Q: The target is an HNH domain-containing protein from the Terrabacteria group, possibly just one domain of it: MGKAKKQIGTCALCLRENVETTVHHLIPKEMGGALLETANLCIPCHKQVHALYTNEELALRLHTVPLLEDDPQIKKYLVWIKKQPSSKLLKVKKSKERKKKR

The starting binder is a nanobody, numbered sequentially along its chain: QVQLQESGGGLVQAGGSLRLSCAAAGRTDSIDDVGWFRQAPGKEREFVGTMNWKSGYTYYADSVKGRFIISRDNAKNTVYLQMNSLKPEDTAVYYCAADAWDEDTGEDVDYWGQGTQVTVSS

Here is the predicted structure of the unmutated complex.
Amino acid sequence: MGKAKKQIGTCALCLRENVETTVHHLIPKEMGGALLETANLCIPCHKQVHALYTNEELALRLHTVPLLEDDPQIKKYLVWIKKQPSSKLLKVKKSKERKKKR
Amino acid sequence: QVQLQESGGGLVQAGGSLRLSCAAAGRTDSIDDVGWFRQAPGKEREFVGTMNWKSGYTYYADSVKGRFIISRDNAKNTVYLQMNSLKPEDTAVYYCAADAWDEDTGEDVDYWGQGTQVTVSS
């Protein structure tokens, strides 16, 4: 497994700034995409795209950023991720937050 | 780490066929993907088709689907581009490219051939 280059920038999918990004091959390497166009995605977005779709599905119908943005499941996720702070929080299971009363 | 050399270009009449070859040498076992690109005068380089080295899965540009076929000969480390039903707009310099893992740097590196001219006359 090759290491993705660590970079700080703007995620091409969720558009959050000052986040760690990795290179996403829009046509996955397993589908012949290693020489083809890429997008820089933050780590949560990159993981979410691959959690939702197979390499074949990505190559066939989700092989551009606009196509990813227009996908209903990715749209739902994007509404959520855009509300998250730009600090480099990975997706974690949230514990129930306790409110302190004054 | 990988050297690529194209051959087989030339002049062909519209409707004709031509087969390009790309000989790979060096650390060919490190190749992930191979592909063909082309560049016509005054235009940007565009992808033609790619192939995953291990699986043989191919992906083609819309403009060549059904007319161009990528194949490989594992025994010769050679990739082919069979070009059928050629049109004048297929005129370009054709480049072979490979993406390969470089164990010295820990990165994937793209290698390119010198290119071979294909001219399709009307």

A: All structures and effects of sequence changes described here are inferred from computational predictions, not measured.

Q: The binder's Tyr59, in CDR2, rests against the target's Ile27 and Leu36. Does Tyr59 to Asn make it stickier?

A: No, it is predicted to be far less sticky, with no reliable pose. Asparagine may be too short to reach the surface the ring covered.

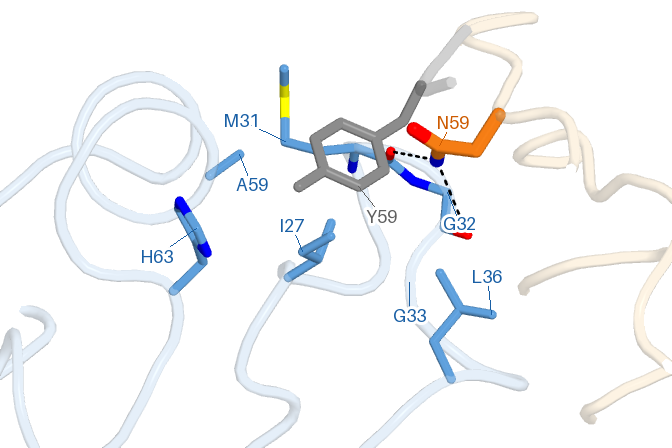
Tyr59 to Asn near target Ile27 and Leu36, with the old side chain gray, the new one orange and target residues blue. Here and below, any dashes link polar atoms that lie close in one sampled model; the text follows the consensus of the predictions, so the two can differ.

Q: Also in CDR2, Tyr57 lies against the target's Met31. What is the expected outcome of Tyr57 to Asn?

A: Binding is likely much impaired relative to the running best, and no clear pose emerges. A small amide probably cannot replace a broad aromatic face against methionine.

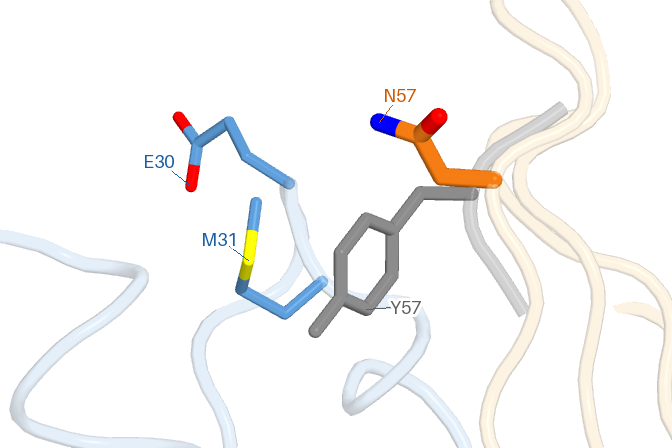
Tyr57 to Asn near target Glu30 and Met31.

Q: Asp110, in CDR3, touches the target's Leu35. Can I order Asp110 to Val without worrying about losing binding?

A: No, predicted binding drops sharply and the placement becomes uncertain. Valine would seem a natural partner for leucine, so the contacts don't explain this.

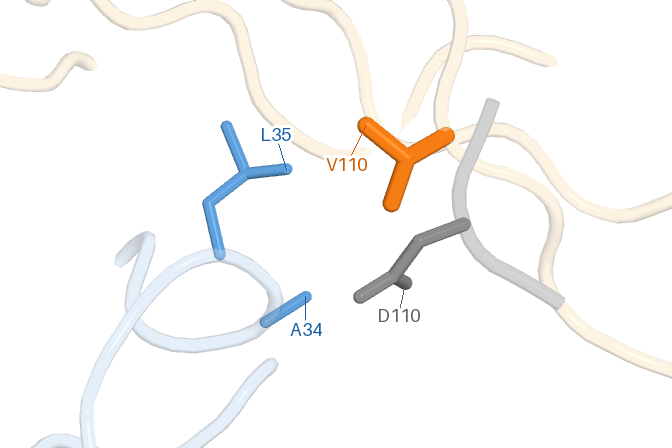
Asp110 to Val near target Ala34 and Leu35.

Q: Asp33, in CDR1, contacts the target's Gly32 and Ala34 and hydrogen-bonds to the backbone of Gly33 and Ala34. Would Asp33 to Asn disrupt binding?

A: Yes, severely, according to the prediction, which finds no trustworthy pose. The shapes are similar, but asparagine replaces an acceptor oxygen with a donor group, which may suit this stretch of backbone poorly.

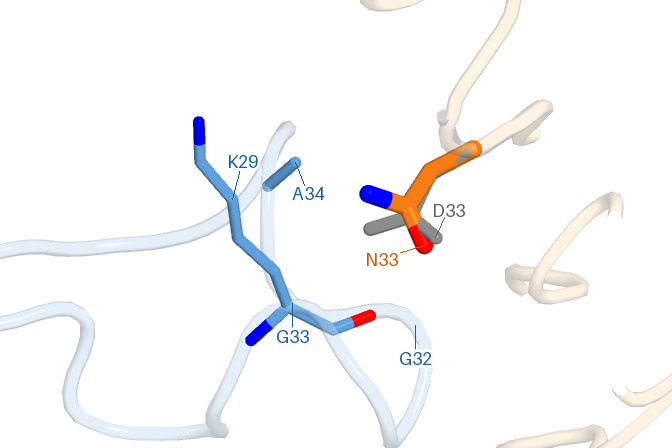
Asp33 to Asn near target Gly32, Gly33 and Ala34.

Q: Thr50, in CDR2, touches the target's Gly32 and Leu36 and hydrogen-bonds to the Gly32 backbone. Is Thr50 to Val a help, a hindrance or neither?

A: A large predicted hindrance, leaving no dependable pose. Valine is nearly the same shape but lacks the hydroxyl, which suggests that the hydrogen bond matters.

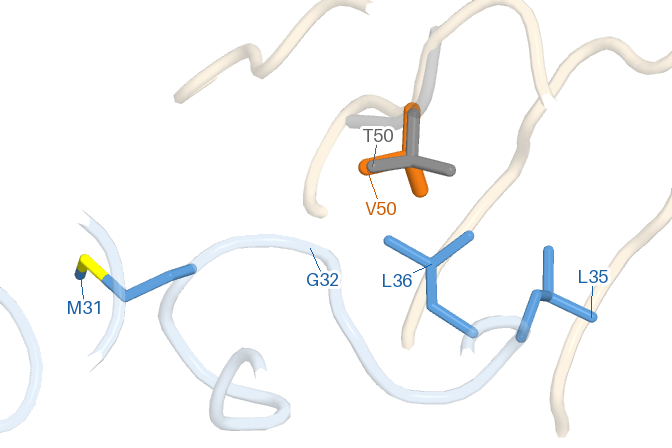
Thr50 to Val near target Gly32 and Leu36.

Q: Asp99, in CDR3, forms a salt bridge with the target's Lys29 and touches Ala34 and Leu35. Does Asp99 to Ile bind better or worse than the running best?

A: Much worse, by prediction, and the model cannot place it with confidence. The salt bridge is no longer possible, but the trouble may be a bulky, greasy side chain in a spot suited to a small polar one.

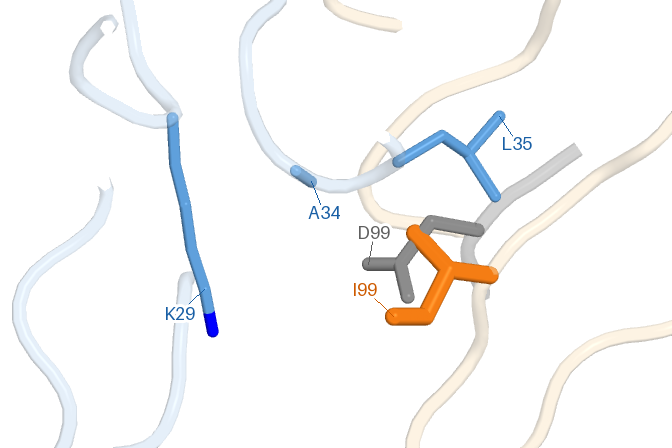
Asp99 to Ile near target Lys29, Ala34 and Leu35.

Q: Back to Asp33, with its hydrogen bonds to the target's Gly33 and Ala34 backbone. Does Asp33 to Thr make the binder stickier?

A: Yes, it is predicted to be stickier and becomes the running best. Threonine gives up those bonds but still touches Gly32 and Ala34, and adds Leu35. Elsewhere, the binder's Ser55 gains a hydrogen bond to the target's Glu30 backbone, and Tyr57 gains one to Glu56. The binder's Thr50 packs less against Gly32, and Asp99 loses its salt bridge. Compact threonine may let the loops settle more favorably, so aspartate's charge appears dispensable here.

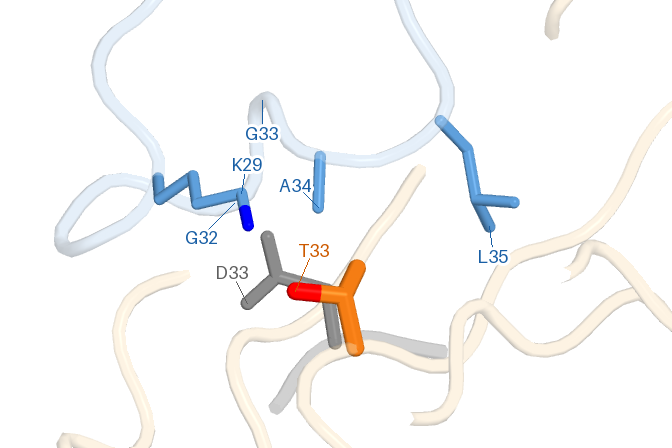
Asp33 to Thr near target Gly32, Ala34 and Leu35.

Q: That Thr33 now sits against the target's Gly32, Ala34 and Leu35. What should I expect from Thr33 to Tyr?

A: Binding is likely far weaker than for the running best, with no convincing pose. So close to the target's backbone, there is probably no room for a ring.

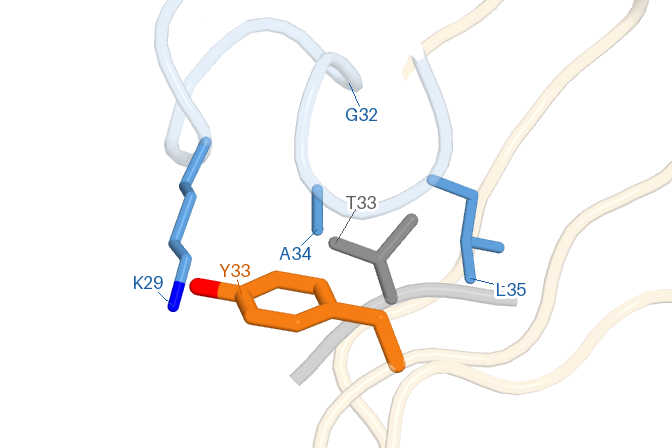
Thr33 to Tyr near target Gly32, Ala34 and Leu35.

Q: Tyr57 now touches the target's Met31 and Glu56, and hydrogen-bonds to the latter. Can I safely order Tyr57 to Met?

A: No, binding is expected to fall steeply, and the pose is unresolved. Methionine is hydrophobic, but like asparagine it lacks the ring and hydroxyl that seem to let tyrosine serve both neighbors.

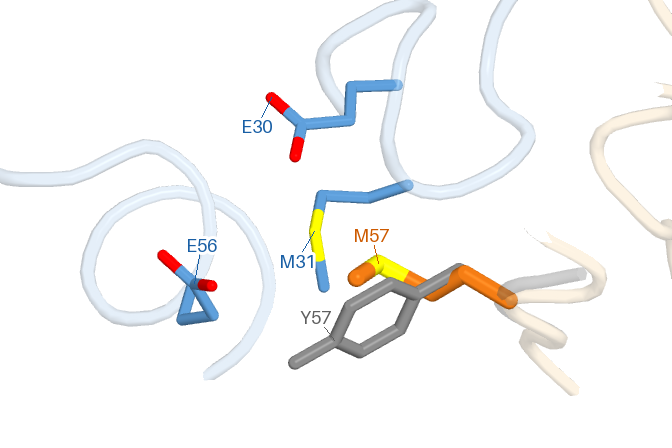
Tyr57 to Met near target Met31 and Glu56.

Q: Would Tyr59 to Trp disrupt binding, given that the tyrosine leans on the target's Ile27 and Leu36?

A: Yes, modelled binding is badly disrupted, without a credible pose. The wider double ring may not fit, so being aromatic is apparently not enough.

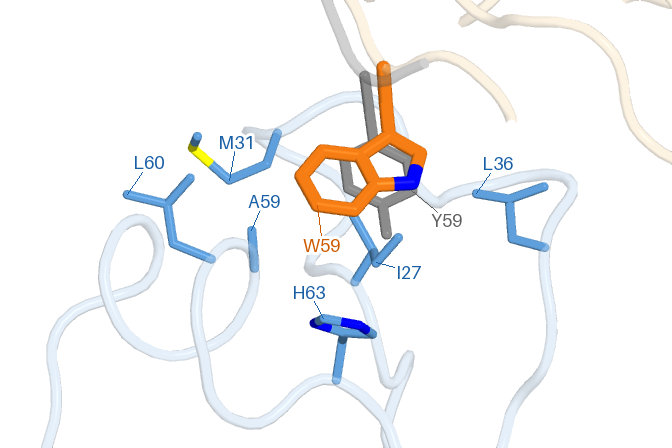
Tyr59 to Trp near target Ile27 and Leu36.

Q: Asp99 now just touches the target's Ala34 and Leu35. What is your verdict on Asp99 to Ser?

A: A predicted help, and it joins Thr33 in the running best. Serine keeps both contacts. With the salt bridge already gone, a small neutral polar group may sit more comfortably by these nonpolar residues than a charge, while avoiding isoleucine's bulk.

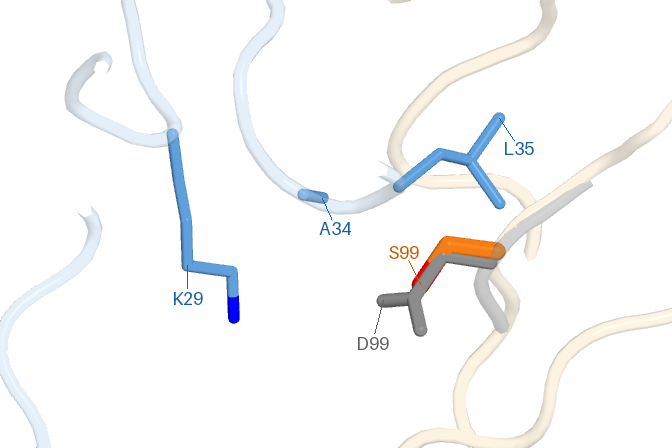
Asp99 to Ser near target Ala34 and Leu35.

Q: The binder's Gly35, in CDR1, only grazes the target's Leu35. Does Gly35 to Asp bind better or worse?

A: Far worse in the prediction, with no settled pose. Glycine probably leaves room for the leucine, and aspartate would push both bulk and charge into that space.

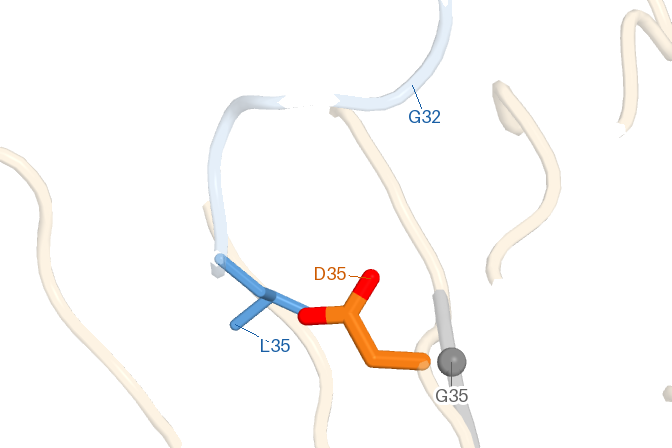
Gly35 to Asp near target Gly32 and Leu35.

Q: Ser55, in CDR2, hydrogen-bonds to the backbone of the target's Glu30. Does Ser55 to Thr make the binder stickier?

A: No, predicted stickiness is about equal, so the running best keeps serine. Threonine makes the same bond, and its extra methyl seems to add nothing.

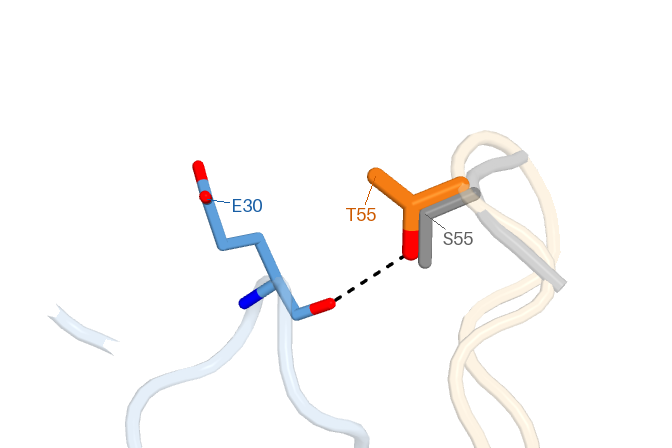
Ser55 to Thr near target Glu30.

Q: Ala97, in CDR3, nestles against the target's Leu35. What is the expected outcome of Ala97 to His?

A: Binding is likely impaired relative to the running best. The binder adopts a different pose, with histidine touching the target's Ala34 instead. The ring probably crowds Leu35 and forces the shift.

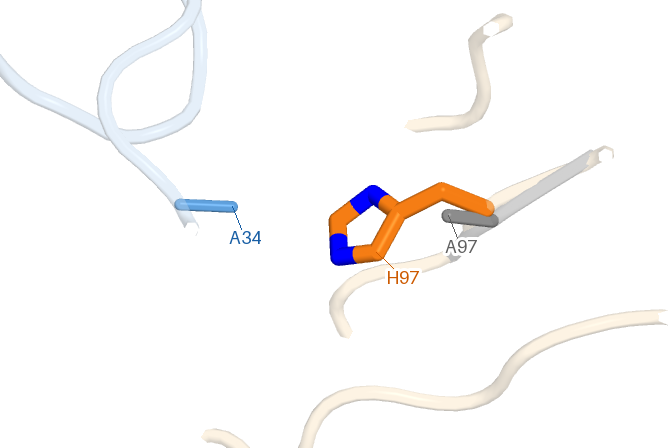
Ala97 to His near target Ala34.

Q: Tyr59 still covers the target's Ile27 and Leu36. Can I order Tyr59 to Gln without losing binding?

A: Yes, binding is predicted to improve, and the change is carried forward. Glutamine keeps both contacts, adds the target's Gly32 and hydrogen-bonds to the Met31 backbone. One carbon longer than asparagine and slimmer than tryptophan, it plausibly has the reach to do this without crowding.

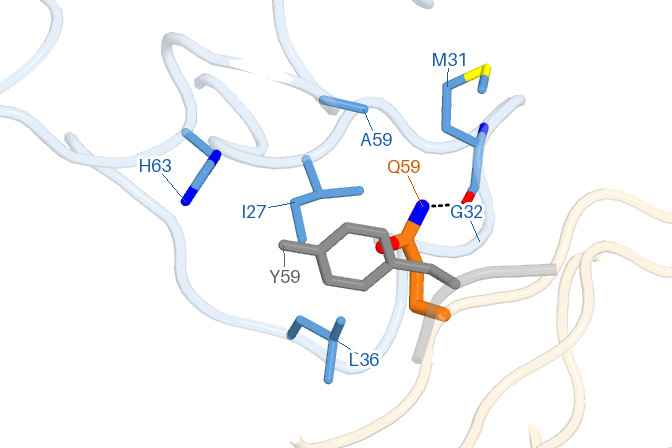
Tyr59 to Gln near target Ile27, Met31, Gly32 and Leu36.

Q: Would Asp110 to Lys disrupt binding, where the aspartate touches the target's Leu35?

A: No, predicted binding looks undisturbed, and the running best retains aspartate. Lysine also touches Leu35. Since either charge works and valine does not, this position may prefer a polar side chain or dislike branching next to the backbone.

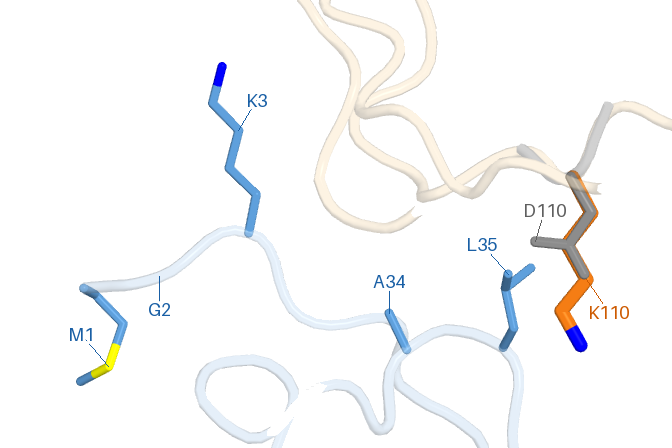
Asp110 to Lys near target Ala34 and Leu35.

Q: Which design is the best overall?

A: The one combining Asp33 to Thr, Tyr59 to Gln and Asp99 to Ser. It is predicted to bind far better than the start, although its modelled interface is only moderately confident.

Its sequence is: QVQLQESGGGLVQAGGSLRLSCAAAGRTDSIDTVGWFRQAPGKEREFVGTMNWKSGYTQYADSVKGRFIISRDNAKNTVYLQMNSLKPEDTAVYYCAASAWDEDTGEDVDYWGQGTQVTVSS

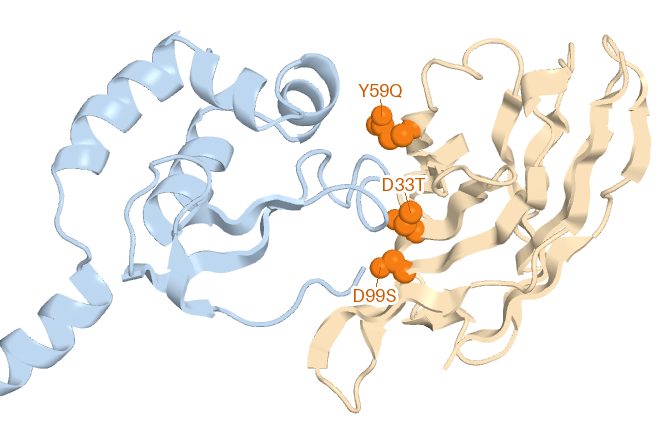
The final complex, with the target pale blue, the binder pale orange and the changed side chains as orange spheres.

Q: What does this target want from a binder?

A: The predictions favor a close fit around the target's loop from Ile27 to Leu36, with hydrogen bonds to its backbone. The binder's Thr50 bonds to Gly32, Asn52 to Lys29, Ser55 to Glu30 and Gln59 to Met31. Position 50 appears to need its hydroxyl, 55 accepts serine or threonine, and 59 does best with a long, slim amide. Tyrosine is favored at 57, spanning the target's Met31 and helical Glu56.

Around the target's Leu35, the predictions favor small binder residues: Thr33, Gly35, Ala97 and Ser99. Position 110 tolerates either charge. The binder's framework Phe37 and Phe47 meet Leu35 and Leu36 respectively, and its Asp108 forms a salt bridge with Lys29, though these three and Asn52 are untested.

The predictions argue against adding bulk near the target's Leu35, and against assuming that a similar shape is safe, as with asparagine at 33 or valine at 50. They also disfavor replacing Tyr57 with asparagine or methionine, putting asparagine or tryptophan at 59, and placing branched hydrophobic residues at 99 or 110.